Design review of a minibinder against CheX

The target is the CheY-P phosphatase CheX from Bacillota: MDVKYINPFMQSFINVMPQIGFTNVKKEGISMKDKNIESKGIAINVGIVGDIRGNIVYVMDEESGKKIASKMMMGFPVEELNEMAQSAISELTNMLTANASTNFFNEGININISTPTLIYGEEIQIKMNSNQVLCIQLSADDIPIEIDIAFDNISL

The starting minibinder serves as the first reference: ERDLRIRVFPYPPIPLSGDLSLRVTVDIRRRGDVLELRYRFSFLDKDGKVLREDRYPAVEVRRRRQ

All structures and binding changes described here are computed predictions, not experimental observations.

The first design, R2→M + L4→M + L22→F in the binder, gives a large predicted loss in binding. Loop residue R2 gives up its salt bridge with target E122, and methionine finds no lasting partner. Binder M4 adds target I119 to its contact with I124, while F22 stays against target N112. The missing charge pair may contribute, although its effect is not isolated.

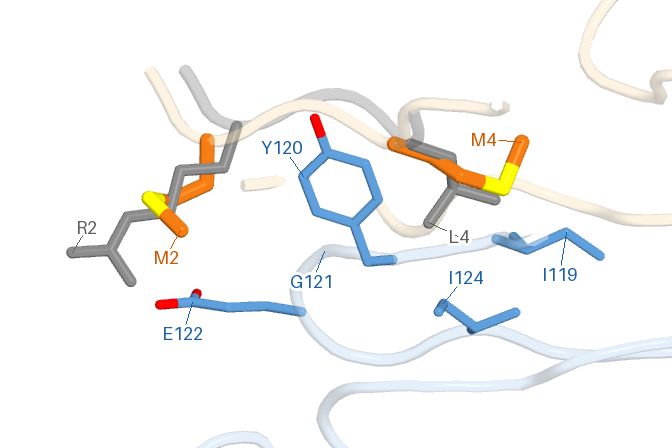
L4→M and R2→M near target I119, E122 and I124, with old side chains gray, new ones orange and target residues blue. Throughout, dashed lines are the polar contacts of just the one model drawn; the text goes by what most predictions agree on, which may be fewer bonds.

F43→M + E60→R + V61→L brings a predicted loss. Binder position 43 lets go of target N112, and R60 keeps the backbone hydrogen bond to target K127 but no longer rests against it. Binder L61 reaches target I124 as well as I119 and I126. That extra contact may be outweighed by removing a ring and placing a positive charge beside a lysine.

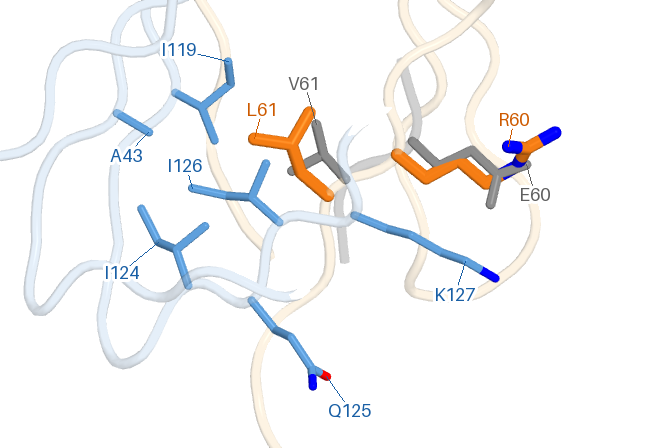
V61→L and E60→R beside target I119, I124, I126 and K127.

For R7→V + V8→M + E60→Y, the prediction is a loss. Binder R7 hydrogen-bonds to Q86, S87 and the E83 backbone in a target helix. Valine retains the strand pairing with target L118 but cannot supply those polar contacts. Contacts at binder positions 8 and 60 hardly change, making the arginine's removal the likeliest cause.

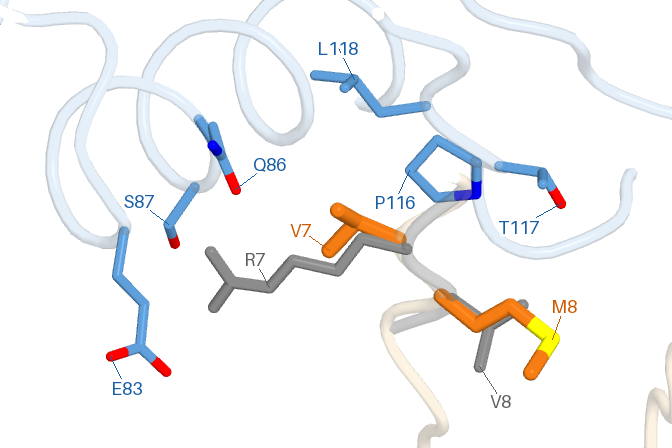
R7→V and V8→M with target E83, Q86, S87 and L118.

A large predicted loss follows F41→N + D54→M + R64→Y. Binder F41 covers target G47, V49, N112, I113 and S114, whereas the small, polar asparagine reaches only V49. Binder M54 leaves target V49, and Y64 cannot keep the salt bridge to target E38. Uncovering the strand surface and removing the charge pair could both be costly.

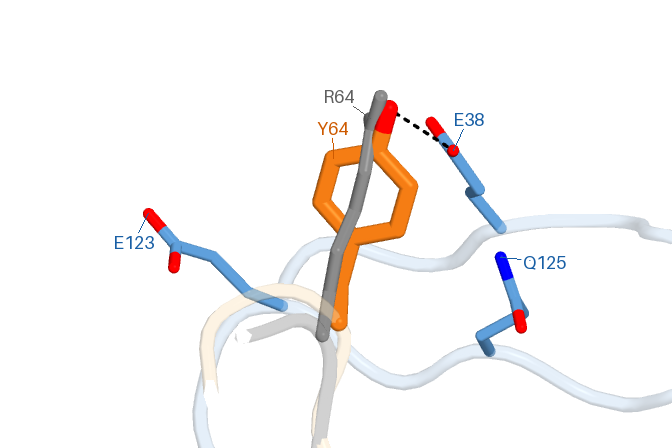
R64→Y beside target E38, E123 and Q125.

R5→L + Y39→Q + P57→S leaves predicted binding about the same, so the reference stands. Binder position 5 pairs with target Y120 through its backbone, which leucine preserves. At binder position 39, hydrogen bonds to target N45 and T117 give way to ones with N55, S114 and the G47 backbone, suggesting that another polar group can serve here. The backbone of binder S57 also bonds to target N129.

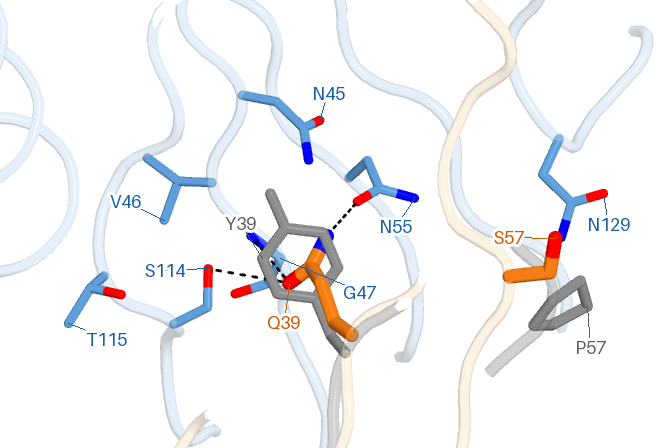
Y39→Q and P57→S among target N45, G47, N55, S114 and N129.

With R5→L + E60→D + R64→K, predicted binding is essentially unchanged. The backbone bonds to target Y120, K127 and E123 all survive, and lysine maintains the salt bridge to target E38. The shorter binder D60 loses its packing against target K127 but conserves the negative charge.

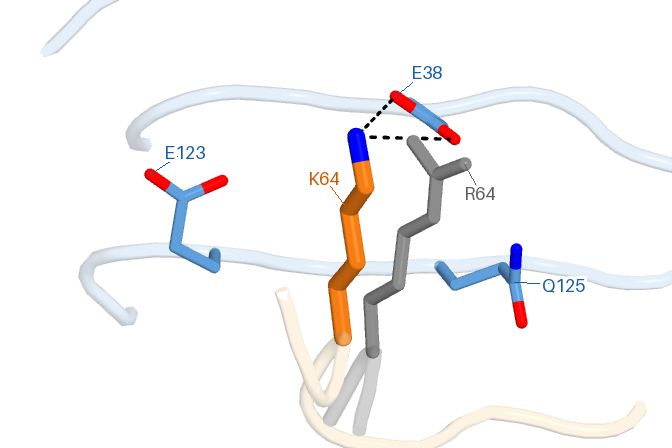
R64→K near target E38, E123 and Q125.

V8→P + D54→E + V59→I yields a predicted gain and becomes the reference. Binder V59 lies against target N55, while the larger isoleucine meets N45 and the hydrophobic I126. Binder P8 only grazes the target, as valine does, but neighboring F9 gains a backbone bond with target P116, perhaps because proline restrains the chain. Binder E54 stays on target V49. No single substitution can be credited.

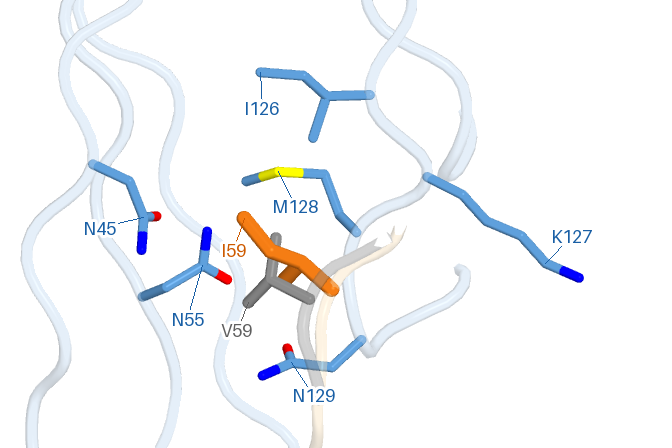
V59→I among target N45, N55 and I126.

Against this reference, F9→R + L16→K + L22→V produces a large predicted loss. Binder F9 sits against target P116 and helix residues Q86, S87 and S90; arginine keeps most of this but loses Q86. Binder K16 gains a hydrogen bond to target N112 as V22 draws back from it. These modest changes do not explain the size of the loss, though a flexible, charged chain may replace the F9 ring poorly.

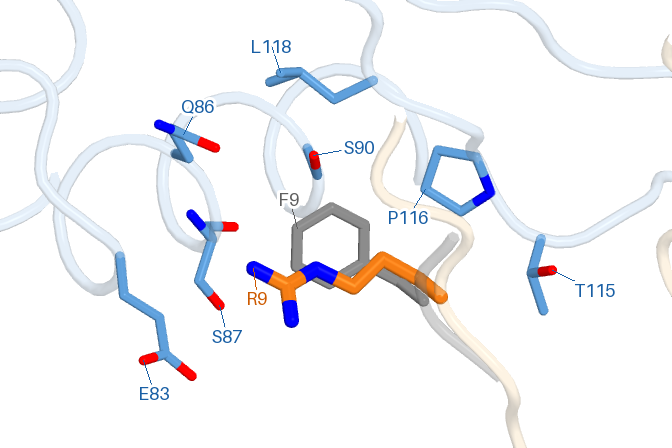
F9→R against target Q86, S87, S90 and P116.

The computed result of I59→K + E60→R + R63→L is a large loss. The binder cannot be placed reliably, so its new contacts are unknown. In the reference, binder I59 touches target I126, E60 lies against target K127, and R63 is peripheral. Positive charges beside that isoleucine and lysine plausibly disrupt the strand pairing.

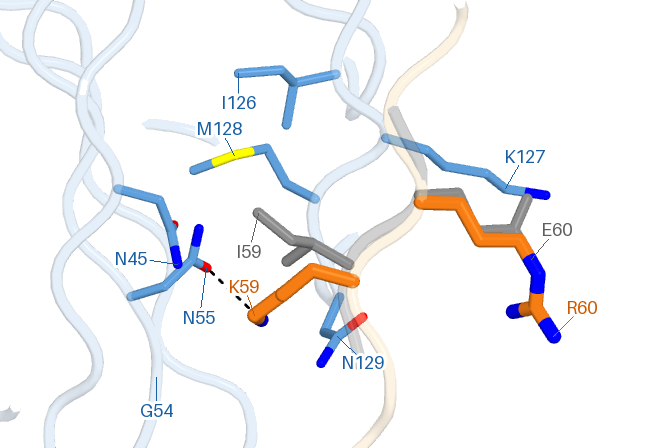
I59→K and E60→R with target N45, I126 and K127.

R7→F + F9→N + E54→H leads to a predicted loss. Binder F7 rests on target Q86 and L118 but lacks arginine's hydrogen bonds to the helix. Binder N9 trades aromatic packing for hydrogen bonds, including one to target S90, and H54 scarcely reaches target V49. This part of CheX seems to prefer the original arrangement of arginine and ring.

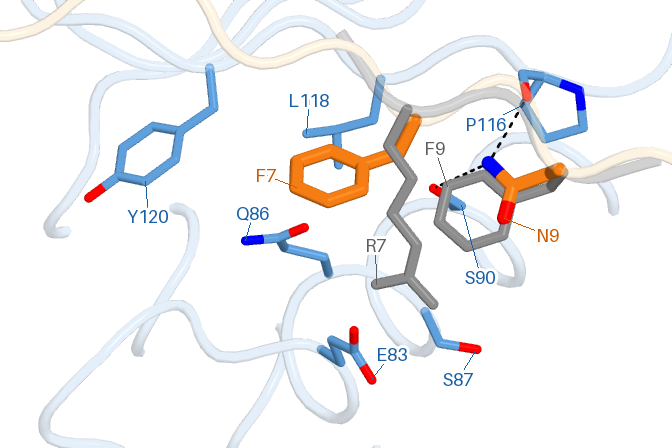
R7→F and F9→N near target Q86, S87, S90, P116 and L118.

A predicted gain comes from E1→R + Y56→S + R64→K, and all three are carried into the new reference. Binder Y56 lies across target R53, G54 and N55, whereas serine makes little contact. Its neighbor P57 now settles on target G54 and bonds through its backbone to N55, and binder F41 reaches target I48. A smaller residue may therefore let the loop sit closer. Binder R1 has no stable partner, and K64 preserves the arginine's contacts.

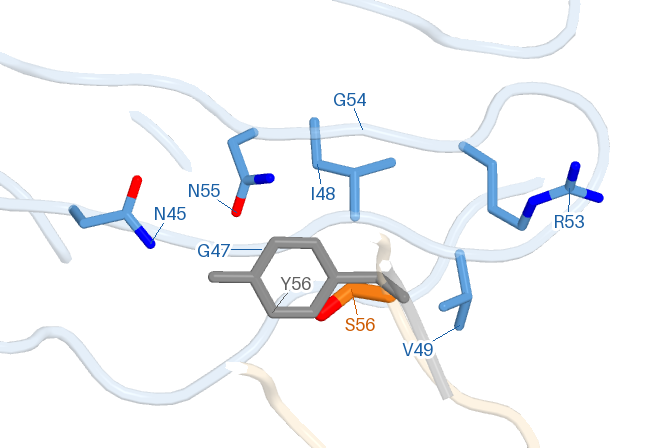
Y56→S beside target I48, R53, G54 and N55.

V24→I + Y39→F + S56→Y results in a large predicted loss. Binder I24 stays on target S114. Without the hydroxyl, binder F39 loses the hydrogen bonds to target T117 and the N45 backbone. The restored Y56 bonds to the target backbone at I48 and G54, but binder F41 loses contact with target I48 and N112. Either the missing polar group or renewed crowding could be responsible.

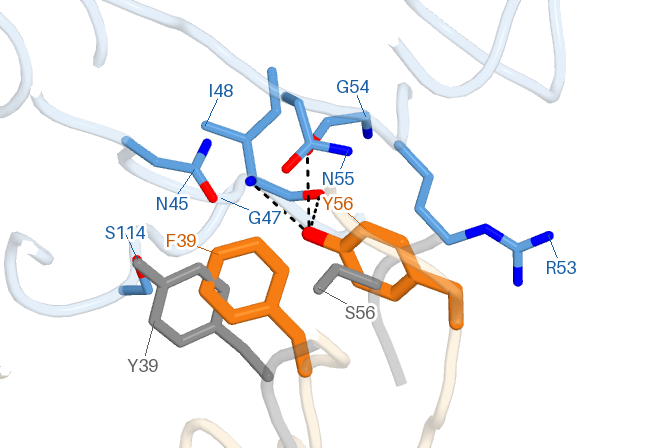
Y39→F and S56→Y among target N45, I48, R53, G54 and S114.

D3→G + Y11→F + F43→W makes no appreciable difference to predicted binding. Binder position 3 remains peripheral, F11 keeps target T115 while releasing N94 and P116, and W43 only brushes target V49 and N112. These contacts appear adaptable, at least when the rings stay aromatic.

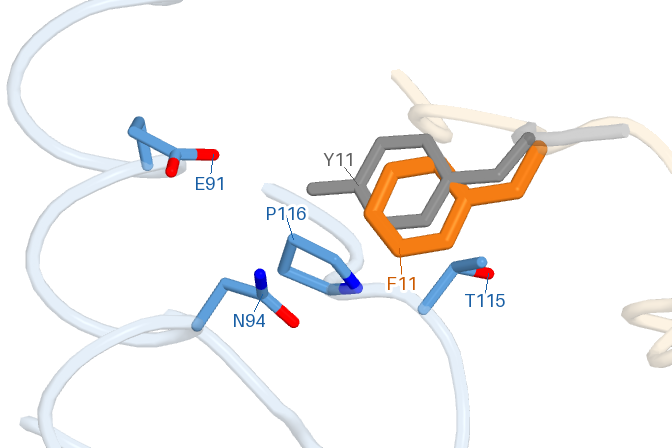
Y11→F near target N94, T115 and P116.

For L20→S + E54→D + I59→V, computed binding holds level. Binder position 20 has no lasting target contact, and D54 still meets target V49. Binder V59 keeps target N55 and M128 but loses N45 and I126. Reversing these two earlier substitutions costs little here, hinting that P8 mattered in their shared gain.

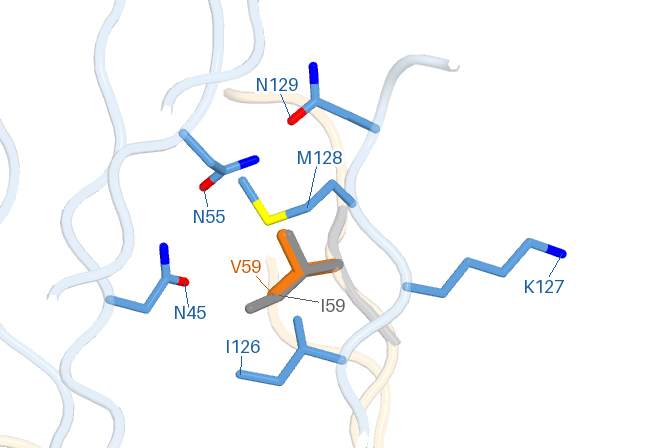
I59→V with target N45, N55, I126 and M128.

L4→N + F41→K + K64→R gives a large predicted loss. No dependable bound arrangement emerges. In the reference, binder L4 covers target I124, and F41 lies on a patch including target I48, V49 and I113. Since arginine at binder position 64 is tolerated earlier, the polar replacements at these hydrophobic sites are the likelier cause.

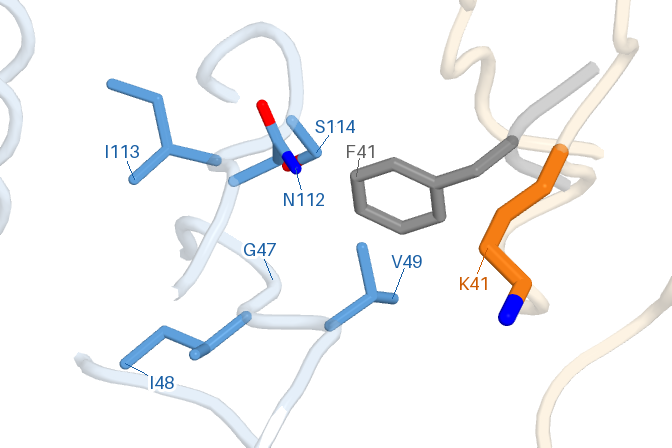
F41→K with target I48, V49, N112, I113 and S114.

L22→V + E54→D + E60→D leaves predicted binding close to the reference. Binder V22 releases target N112, D54 stays on target V49, and D60 keeps its backbone bond to target K127. Tolerance of V22 here points toward F9→R or L16→K as the source of the earlier large loss.

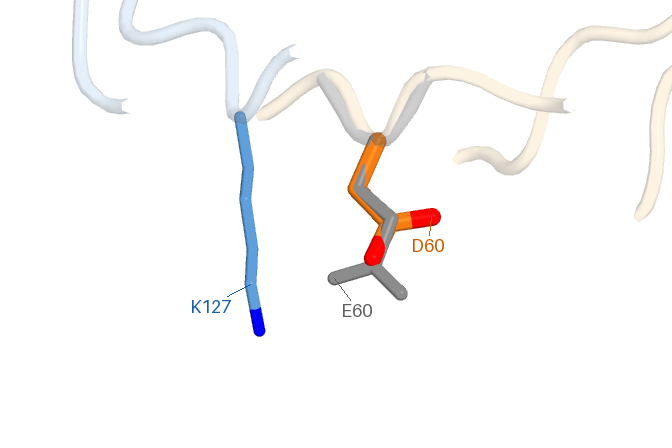
E60→D beside target K127.

The best design overall carries E1→R + V8→P + D54→E + Y56→S + V59→I + R64→K, with a large predicted gain over the start and a confidently modelled interface. Its sequence is: RRDLRIRPFPYPPIPLSGDLSLRVTVDIRRRGDVLELRYRFSFLDKDGKVLREERSPAIEVRRKRQ

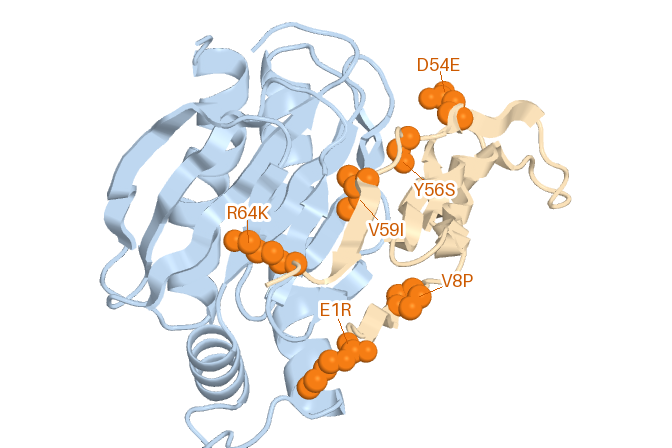
The final complex, with the target pale blue, the binder pale orange and side chains that differ from the start as orange spheres.

The predictions favor a binder whose strands pair with the CheX backbone, through binder positions 5 and 7 at target Y120 and L118, and positions 60, 62 and 64 at target K127, Q125 and E123. Side-chain preferences are inferred from grouped substitutions. They point to binder R7 for hydrogen bonds to the target helix, F9 for packing beside it, and F41 for covering the patch around target V49 and I113. They also favor a hydrogen-bonding side chain at binder position 39, hydrophobic residues at 4 and 59, an acid at 60 and a positive charge at 64 facing target E38. Proline at binder position 8, a small residue at 56 and retention of R2 may help. Predicted losses accompany polar or charged replacements of binder F9, F41 or I59, a positive charge beside target K127, and nonpolar replacements of binder R7 or Y39, so these are the changes to avoid.